# Sixteen Steps on a Nanobody Against Cas5

Our target is the CRISPR-associated protein Cas5, in a stretch that may be only one of its domains: MVPLTLFLKVQLRPTGIIALRALPQSKMRTALRYVPPTTLIGAISYPLLHISDDRGETIYEKKTFKSKAESVIGLFKWVTIKTEGRPKLYGSLLKINTIYRGKVQSAVTSFPFAVFYGESTNSLTAAYFVDEDALSESTYSAKDLERAAWGITRLGSRESIVSVEDVKMGKAVFREANKVRTAYAFPFKGVNVHGKGTLQAVVDWRLGIGDYSNAKRMVMFYPEETVEVEGGLSIVELDGEVVILAP

The starting binder is a nanobody, numbered straight along its chain rather than by an antibody scheme: QVQLVESGGGLVQAGGSLRLSCAASGRSISSYAVAWFRQAPGKEREFVAAVGSNGKTNYADSVKGRFTISRDNAKNTVFLQMNSLKPEDTAVYYCAAARGAPRVRNPDEWDYWGQGTQVTVSS

Predicted structure:
């Protein structure tokens, strides 16, 4: 008997620059090149928590929303992303011209590093794997998750606008394997990887994200091409694609 | 801020029925999950039933088939129809509300609580 897992596959297109940090509200100076799992969870959490269009009902209380984001985190076993195209890390200096007493003055300032997803060939595919027992124990249905995925508008900061091009929900085959090929990001632990990619330290949201300064981290490998991965792997098969789950 | 007021409790014979109401004020309940919990003397508060904003319902095994939770968003009210009542259903019944994906059986995941209404089922 082949075990199955419920998934959401979301096709996203960035509309411009996506600014990523280790945590969404962080003042940390390190920019992320690739979308971390916490950003993906945050992206679906907002539409899921705001079902009504009523403006008064969408007012967010800071404490209440943070607590409810943690309950949404528990609905997912794993979340990852396939990045197509070549994200770049930017630091930029802006020359700002102002007028003071009828005279033009110049100043130089810097922006935080940001990842740029431009061009027609760049796309992002998010994969959300649902804990069906947690979902059953909650007041949400699978249909609510599908609606929330269609409601994604941001990855990270409010200026990091994306559009949803497609949402697919279904059941995917779970199995163990020793060698697979994948373009989805995966935990870089106990594996040998053959192919191009980038290592990125990210928050391991499964261990709790409470106080950002105390959040546990993991290293993820972000493929820049389809790579071969060897090790003791738990995987999910998604329409001829493979996603490696965290151990 | 949501405020919840329960009503409809009272004394009833075993096998009888009661309908509890949870009236919400301050904000529309339409985006909230709402649950009923109960607490008998000397016992911990236990989950009874919940209804999500989408209408999905969850029931404790001990009440399934006897109790029905429903919501009327136009009246900003949630109801618990309790049929075939037993003496072990005797408790103070509390209404609770939360946004998000509360694990329904965990009282700590519910943000707003009513003051409760007494239900007493005599044998």
């Amino acid at each position: 008997m082949v075990p199955l897992t419920l998934f959401l596959k979301v096709q996203l297109r960035p509309t411009g620059i996506i600014a990523l940090r280790a945590l969404p509200q962080s003042k940390m100076r390190t920019a992320l090149r690739y979308v971390p799992p916490t950003t993906l969870i945050g992206a679906i959490s907002y539409p899921l928590l705001h079902i009504s269009d009523d403006r008064g009902e969408t007012i967010y209380e800071k404490k209440t929303f943070k607590s409810k984001a943690e309950s949404v985190i528990g609905l997912f076993k794993w979340v990852t992303i396939k990045t197509e195209g070549r994200p770049k890390l930017y630091g930029s200096l802006l020359k700002i011209n102002t007028i003071y007493r009828g005279k033009v003055q110049s100043a130089v300032t810097s922006f935080p590093f940001a990842v740029f997803y431009g061009e027609s060939t760049n796309s992002l595919t998010a994969a959300y794997f649902v804990d069906e027992d947690a979902l059953s124990e909650s007041t949400y249905s699978a249909k609510d998750l599908e609606r929330a995925a269609w409601g994604i508008t941001r990855l990270g900061s409010r200026e990091s606008i994306v559009s949803v091009e497609d949402v697919k929900m279904g059941k995917a085959v779970f199995r163990e394997a020793n060698k697979v090929r994948t373009a989805y990001a995966f935990p870089f632990k106990g594996v040998n990887v053959h192919g191009k990619g980038t290592l990125q330290a990210v928050v391991d949201w499964r261990l709790g994200i409470g106080d950002y300064s105390n959040a546990k981290r993991m290293v993820m490998f972000y493929p820049e091409e389809t790579v071969e991965v060897e090790g003791g792997l738990s995987i999910v098969e998604l329409d001829g694609e493979v996603v490696i789950l965290a151990p | 801020q949501v405020q919840l007021v329960e009503s409809g409790g009272g004394l009833v014979q075993a096998g009888g029925s009661l309908r509890l109401s949870c009236a919400a004020s301050g904000r529309s309940i339409s985006s909230y999950a709402v649950a009923w919990f109960r607490q008998a003397p000397g016992k911990e508060r236990e989950f009874v039933a919940a209804v999500g904003s989408n209408g999905k319902t969850n029931y404790a095994d001990s009440v399934k088939g006897r109790f029905t939770i429903s919501r009327d968003n136009a009246k900003n009210t949630v109801f618990l129809q309790m049929n075939s009542l037993k003496p072990e259903d005797t408790a103070v019944y509390y209404c609770a509300a939360a946004r998000g994906a509360p694990r329904v059986r965990n009282p700590d995941e519910w943000d707003y609580w009513g003051q409760g209404t007494q239900v007493t089922v005599s044998s």

Nothing you are about to hear was measured at the bench: every structure and every effect is a computed prediction.

## Step 1: K56M + V104I

Entry for K56M + V104I; relative to the best design so far, which I call the reference, binding is predicted to deteriorate. The reference stays the starting design. Lys56 sits in the second binding loop, CDR2, and Val104 in the long third loop, CDR3. Methionine gives up lysine's positive charge; isoleucine only adds a little bulk. The model finds no trustworthy placement for either version on the target, so contacts can't explain the drop, and we can't divide the blame.

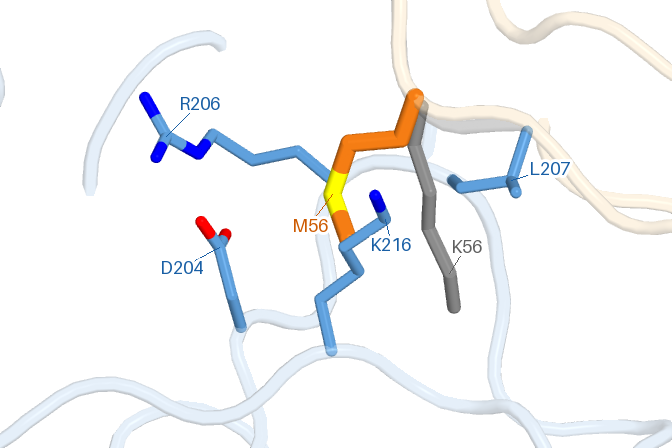
K56M, with the old side chain gray, the new one orange and the target's Asp204, Arg206, Leu207 and Lys216 blue; the old binder is laid onto the new pose. In every panel, a dashed line is a polar contact in that particular model; the text counts only contacts that most of the models share.

## Step 2: K56I

It would seem that K56I leaves predicted affinity for the target lower. We keep the reference. This is position 56 in CDR2 again, now on its own, with a flexible charged chain replaced by a stiff, branched, greasy one. Neither binder settles into a reliable pose, so I can't tell you which target residues feel the difference.

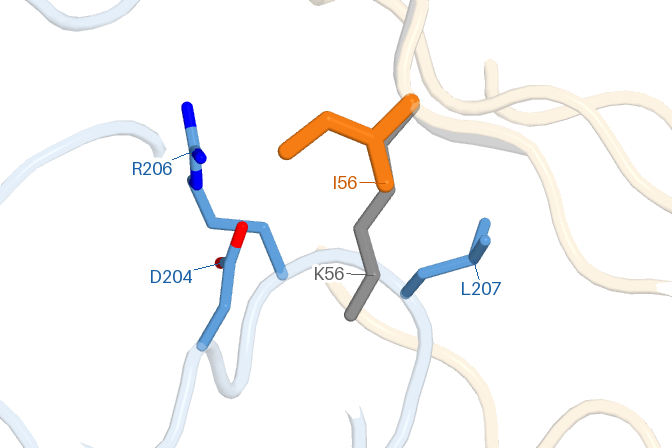
K56I beside the target's Asp204, Arg206 and Leu207, with the old binder laid onto the new pose.

## Step 3: G52A + N54S

The G52A + N54S variant is built from the reference. Toward the target, it is predicted to be the weaker binder, and it is set aside. Both residues sit in CDR2. Alanine adds a methyl group where glycine has no side chain, and serine is a shorter polar stand-in for asparagine. These are small changes, but they come as a pair, and without a dependable pose neither can be singled out.

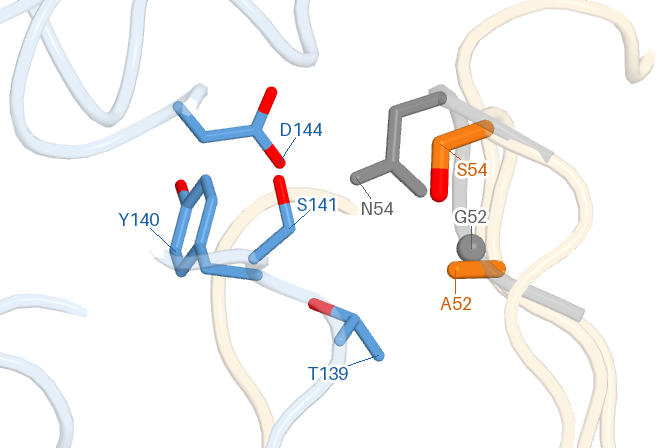
G52A + N54S in close-up, with the target's Thr139, Tyr140, Ser141 and Asp144.

## Step 4: G52P

Next card, G52P; standing against the reference, it is predicted to underperform. The reference holds. Here Gly52 changes alone. Glycine is the most flexible residue and proline the most rigid, so my inference is that this part of CDR2 needs its freedom to bend. The contacts can't confirm that, because the placement is uncertain both before and after.

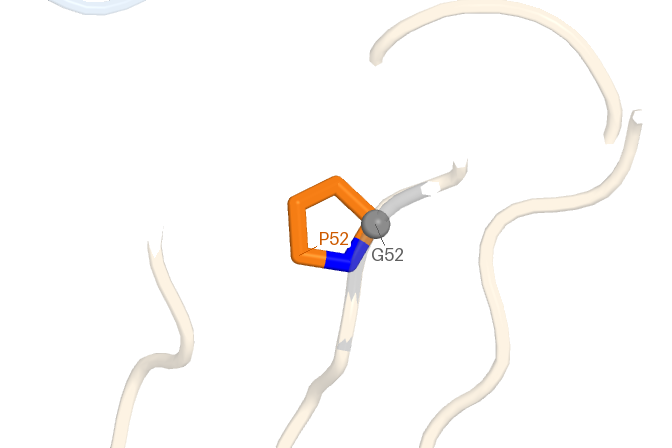
G52P, with the old binder laid onto the new pose; no target residue is close enough to be drawn.

## Step 5: K56Y + A101T

Entry for K56Y + A101T; relative to the reference, binding is expected to deteriorate. Nothing is carried forward. In CDR2, tyrosine trades lysine's charge for a large aromatic ring. In CDR3, threonine is bulkier and more polar than alanine. Tyrosine is often a useful residue in binding loops, but that is no guarantee at any given position. The pose stays unresolved, and the two effects can't be separated.

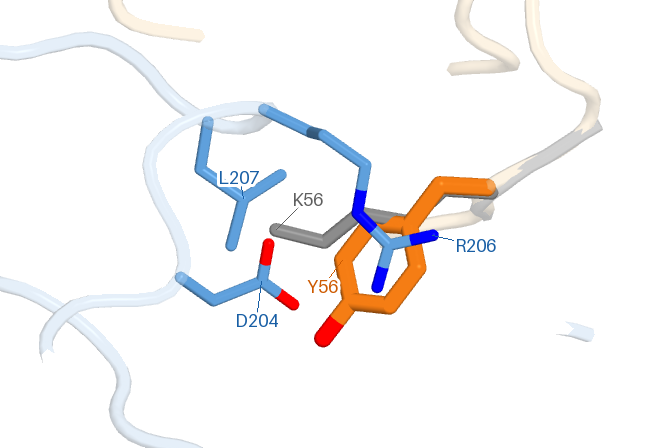
K56Y near the target's Asp204, Arg206 and Leu207, with the old binder laid onto the new pose.

## Step 6: V104Q

It would seem that V104Q leaves modelled affinity lower. The reference remains in place. Val104, in the middle of CDR3, is compact and greasy; glutamine is longer and polar. This time the change stands alone, so the loss belongs to it. A reasonable inference is that the position prefers a small, water-avoiding side chain, though no reliable contacts are available to show what it would touch.

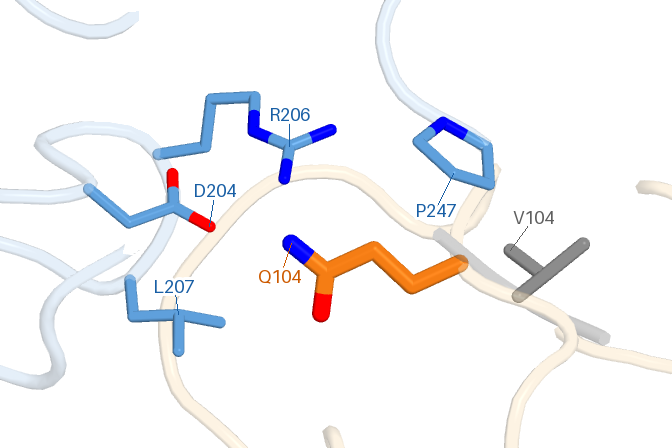
V104Q with the target's Asp204, Arg206, Leu207 and Pro247, the old binder laid onto the new pose.

## Step 7: R103A

The R103A variant is built from the reference. Toward the target, it is predicted to be the weaker binder, so the arginine stays. Arg103 is next door to Val104 in CDR3. Alanine removes both its length and its positive charge. Either loss could matter, and with no firm pose this step can't say which.

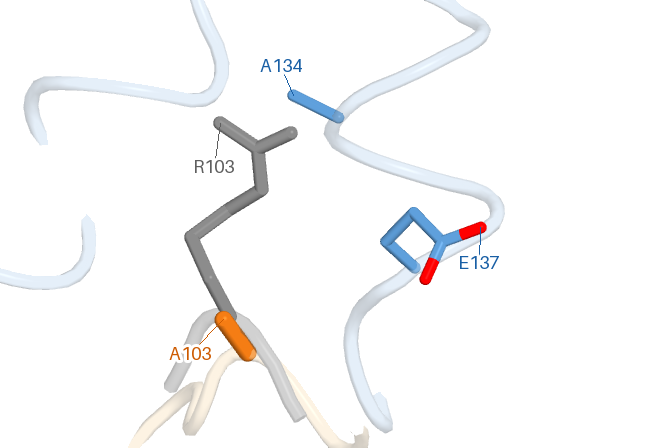
R103A in close-up, with the target's Ala134 and Glu137.

## Step 8: G52S + V104T

On to G52S + V104T; standing against the reference, the pair is predicted to underperform. We go on from the same design. Serine puts a small polar side chain on CDR2's glycine, while threonine keeps valine's branched shape in CDR3 but adds a hydroxyl. Both are gentle swaps on paper. No trustworthy contacts explain the result, and the pairing hides which one costs more.

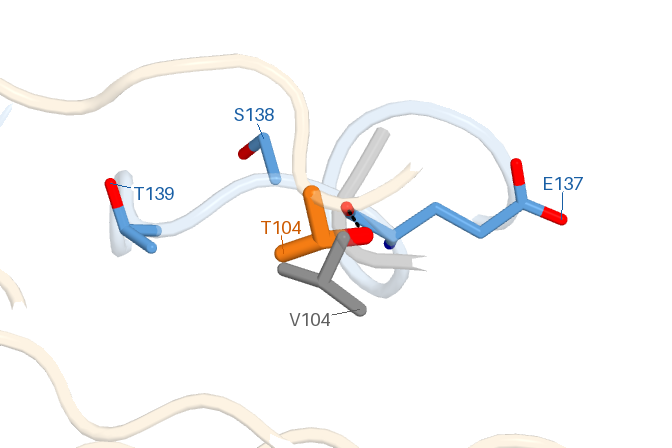
V104T in close-up, with the target's Glu137, Ser138 and Thr139.

## Step 9: R103K

Entry for R103K; relative to the reference, binding is predicted to persist essentially unchanged. With no gain, the reference is kept. Now compare this with step 7. Lysine, like arginine, is long and positively charged, whereas alanine is neither. I infer that a long, positive side chain is what matters at 103, more than arginine's particular shape. The poses are too uncertain to name its partner.

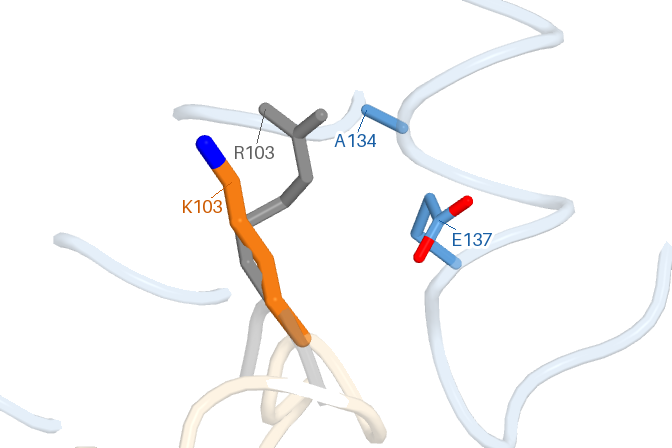
R103K in close-up, with the target's Ala134 and Glu137.

## Step 10: Y112D

It would seem that Y112D leaves predicted affinity about where it was. The change is not adopted. Tyr112 lies near the end of CDR3, and a big aromatic ring gives way to a small, negatively charged group. That is a drastic swap for so little effect. No reliable contacts account for it, so I leave it unexplained.

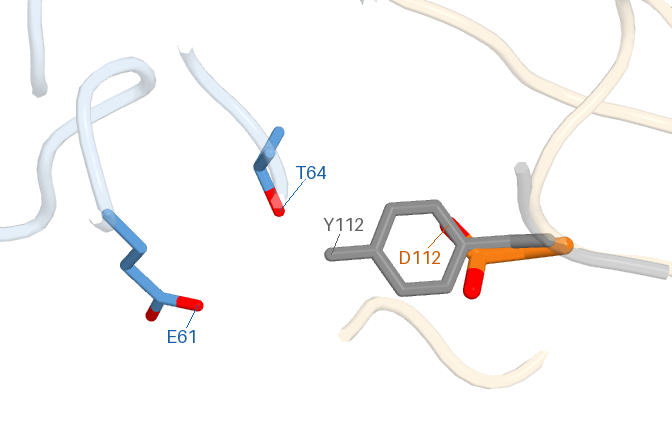
Y112D in close-up, with the target's Glu61 and Thr64.

## Step 11: S28L + G52H

The S28L + G52H variant is built from the reference. Toward the target, it is predicted to be the weaker binder, and we leave it behind. Leucine brings a greasy side chain to the first loop, CDR1, where there was a small polar one. Histidine places a ring on CDR2's glycine. Crowding at 52 is a plausible inference, but the partner change and the missing pose keep it tentative.

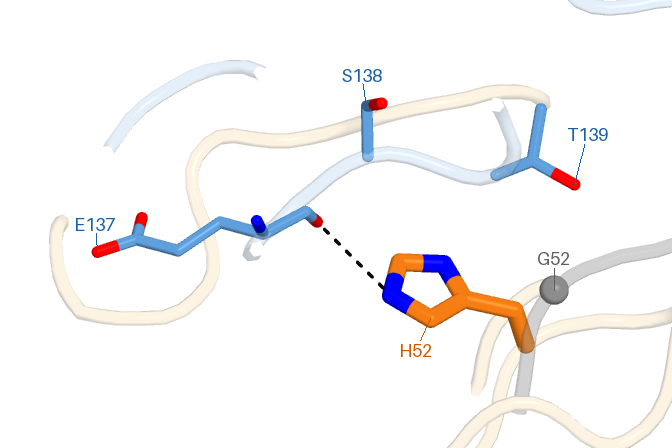
G52H in close-up, with the target's Glu137, Ser138 and Thr139.

## Step 12: S30T + R99G

Next, S30T + R99G; standing against the reference, the pair is predicted to roughly match it. The reference is retained. S30T is a mild change in CDR1. R99G is not mild: it strips a long, charged side chain from the start of CDR3. Perhaps neither matters much, or perhaps one offsets the other. Without a settled pose, we can't tell.

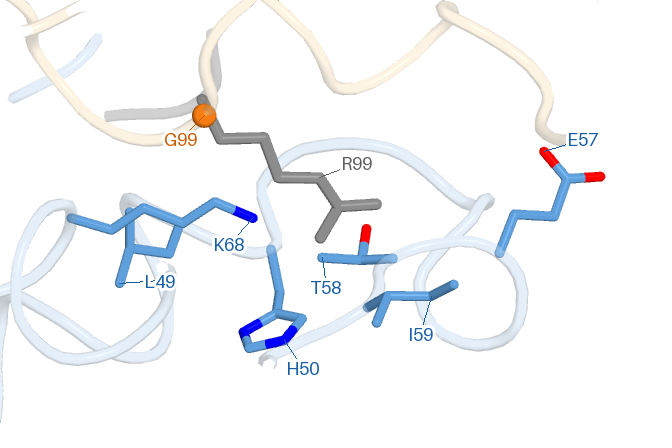
R99G in close-up, with the target's Leu49, His50, Glu57, Thr58, Ile59 and Lys68.

## Step 13: N54L + N106R

Entry for N54L + N106R; relative to the reference, binding is predicted to improve by a large margin. Both changes are carried forward. The model now offers contacts we can read: Leu54, in CDR2, lies against the target's His50, Tyr140 and Asp144. Arg106, in CDR3, holds no steady contact with the target. My inference is that a greasy side chain suits the surface around Tyr140 better than polar asparagine does. Still, the changes arrive together, so leucine's share of the gain isn't proven.

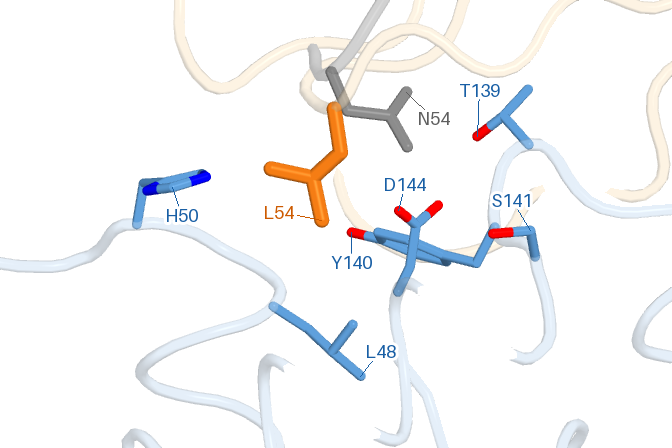
N54L in close-up, with the target's Leu48, His50, Thr139, Tyr140, Ser141 and Asp144.

## Step 14: K56G

It would seem that K56G leaves predicted affinity plainly higher. Glycine joins the reference. This looks odd at first, because Lys56 was busy: its side chain hydrogen-bonded to the backbone of the target's Leu135, Ser136, Ser138 and Tyr140, and it packed against Thr139, Tyr140 and Ser141. Gly56 keeps only a faint touch on Thr139.

The neighbors in CDR2 gain, though. The Ser53 side chain now hydrogen-bonds to the backbone of Leu48, Leu54 reaches Leu48, and the Asn58 side chain bonds to the backbone of Ser138. Ala33 loses its packing on Thr139. I infer that removing a bulky side chain lets the rest of the loop fit better.

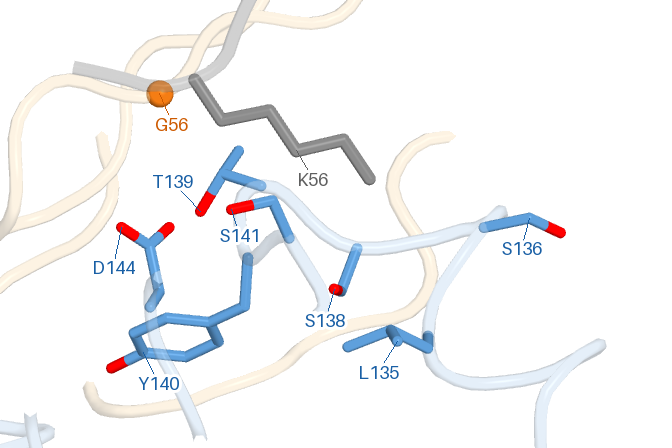
K56G in close-up, with the target's Leu135, Ser136, Ser138, Thr139, Tyr140, Ser141 and Asp144.

## Step 15: L54N + R103F

The L54N + R103F variant is built from the reference. Toward the target, it is predicted to be far weaker, and it is dropped. In the reference, Leu54 packs against Leu48, Tyr140 and Asp144, while Arg103 lies along Glu137. The variant puts a polar residue at 54 and a neutral aromatic one at 103, and the confident placement disappears. Two working contacts are disturbed at once, so neither change can be charged with the whole loss.

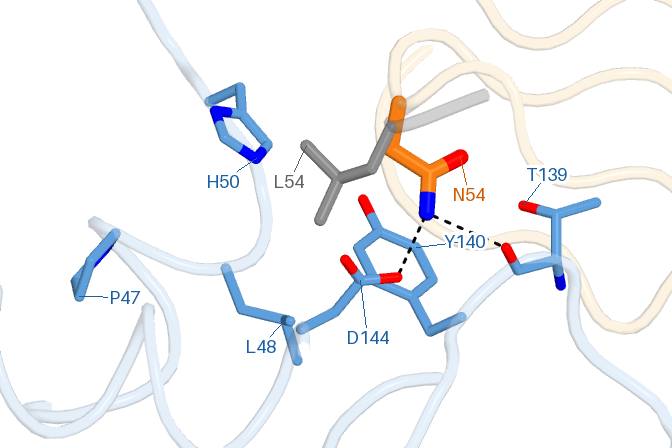
L54N in close-up, with the target's Pro47, Leu48, His50, Thr139, Tyr140 and Asp144.

## Step 16: R103F

Last one, R103F; standing against the reference, it is predicted to underperform by a wide margin. The reference stands. Alone, phenylalanine gives up Arg103's contact with Glu137 and packs against Ala134 instead. The binder's Arg105 picks up a salt bridge with Glu137, yet that doesn't rescue the prediction. The inference from steps 7 and 9 still fits: position 103 wants a long, positive side chain near that acidic residue. It also means that step 15 can't tell us what L54N costs by itself.

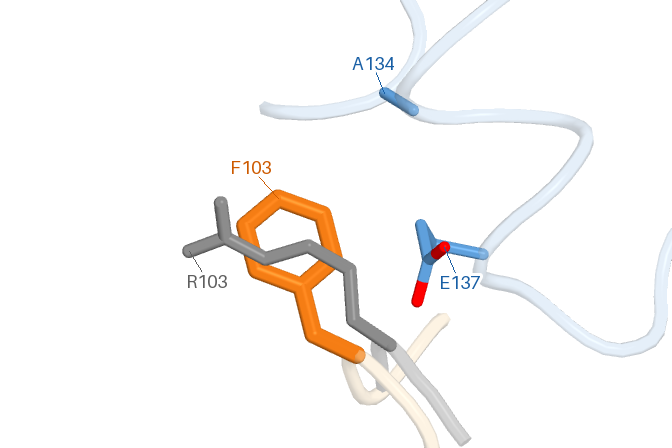
R103F in close-up, with the target's Ala134 and Glu137.

## The design we end with

The best design is the one from step 14, carrying N54L, N106R and K56G. It is predicted to bind far better than the start, through an interface modelled with moderate confidence: QVQLVESGGGLVQAGGSLRLSCAASGRSISSYAVAWFRQAPGKEREFVAAVGSLGGTNYADSVKGRFTISRDNAKNTVFLQMNSLKPEDTAVYYCAAARGAPRVRRPDEWDYWGQGTQVTVSS

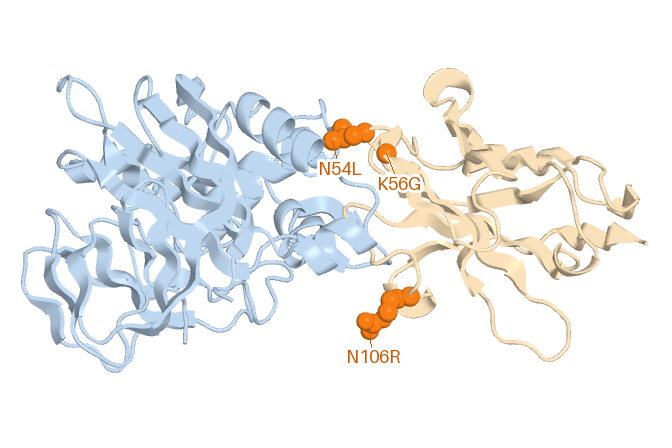
The whole final complex, target pale blue and binder pale orange, with the side chains that differ from the start as orange spheres.

## What this target wants from a binder

In CDR2, the predictions favor a greasy residue at 54, lying against Leu48, Tyr140 and Asp144, though leucine was never tested by itself. They favor glycine at 56 once Leu54 and Arg106 are present; methionine, isoleucine and tyrosine all came out worse there in the earlier background, two of them alongside other changes. Keep Gly52 too: every replacement fell short, though only proline was tried alone. Ser53 and Asn58 offer small polar side chains that bond to the target's backbone.

In CDR3, keep a long, positive side chain at 103, near Glu137; alanine and phenylalanine both lose ground. Keep valine at 104, where it packs on Glu137 and Ser138. Glutamine alone is worse, and isoleucine and threonine were worse in company. Ala101 fits against Leu75 and Tyr140, and its one replacement, threonine, failed only as part of a pair.

Around the target's Glu61, positive charge makes sense: Arg27 and Arg99 both form salt bridges with it in the final model. Asp111 pairs with Lys62 but sits close to Glu61, a like charge. Hold Arg99 and Tyr112 more loosely, since changing them early on, Arg99 together with Ser30, made little predicted difference.

So the predictions favor a greasy contact at 54, positive charge facing Glu61 and Glu137, and a slim, flexible CDR2. They warn against bulk at 52 and against losing the charge at 103.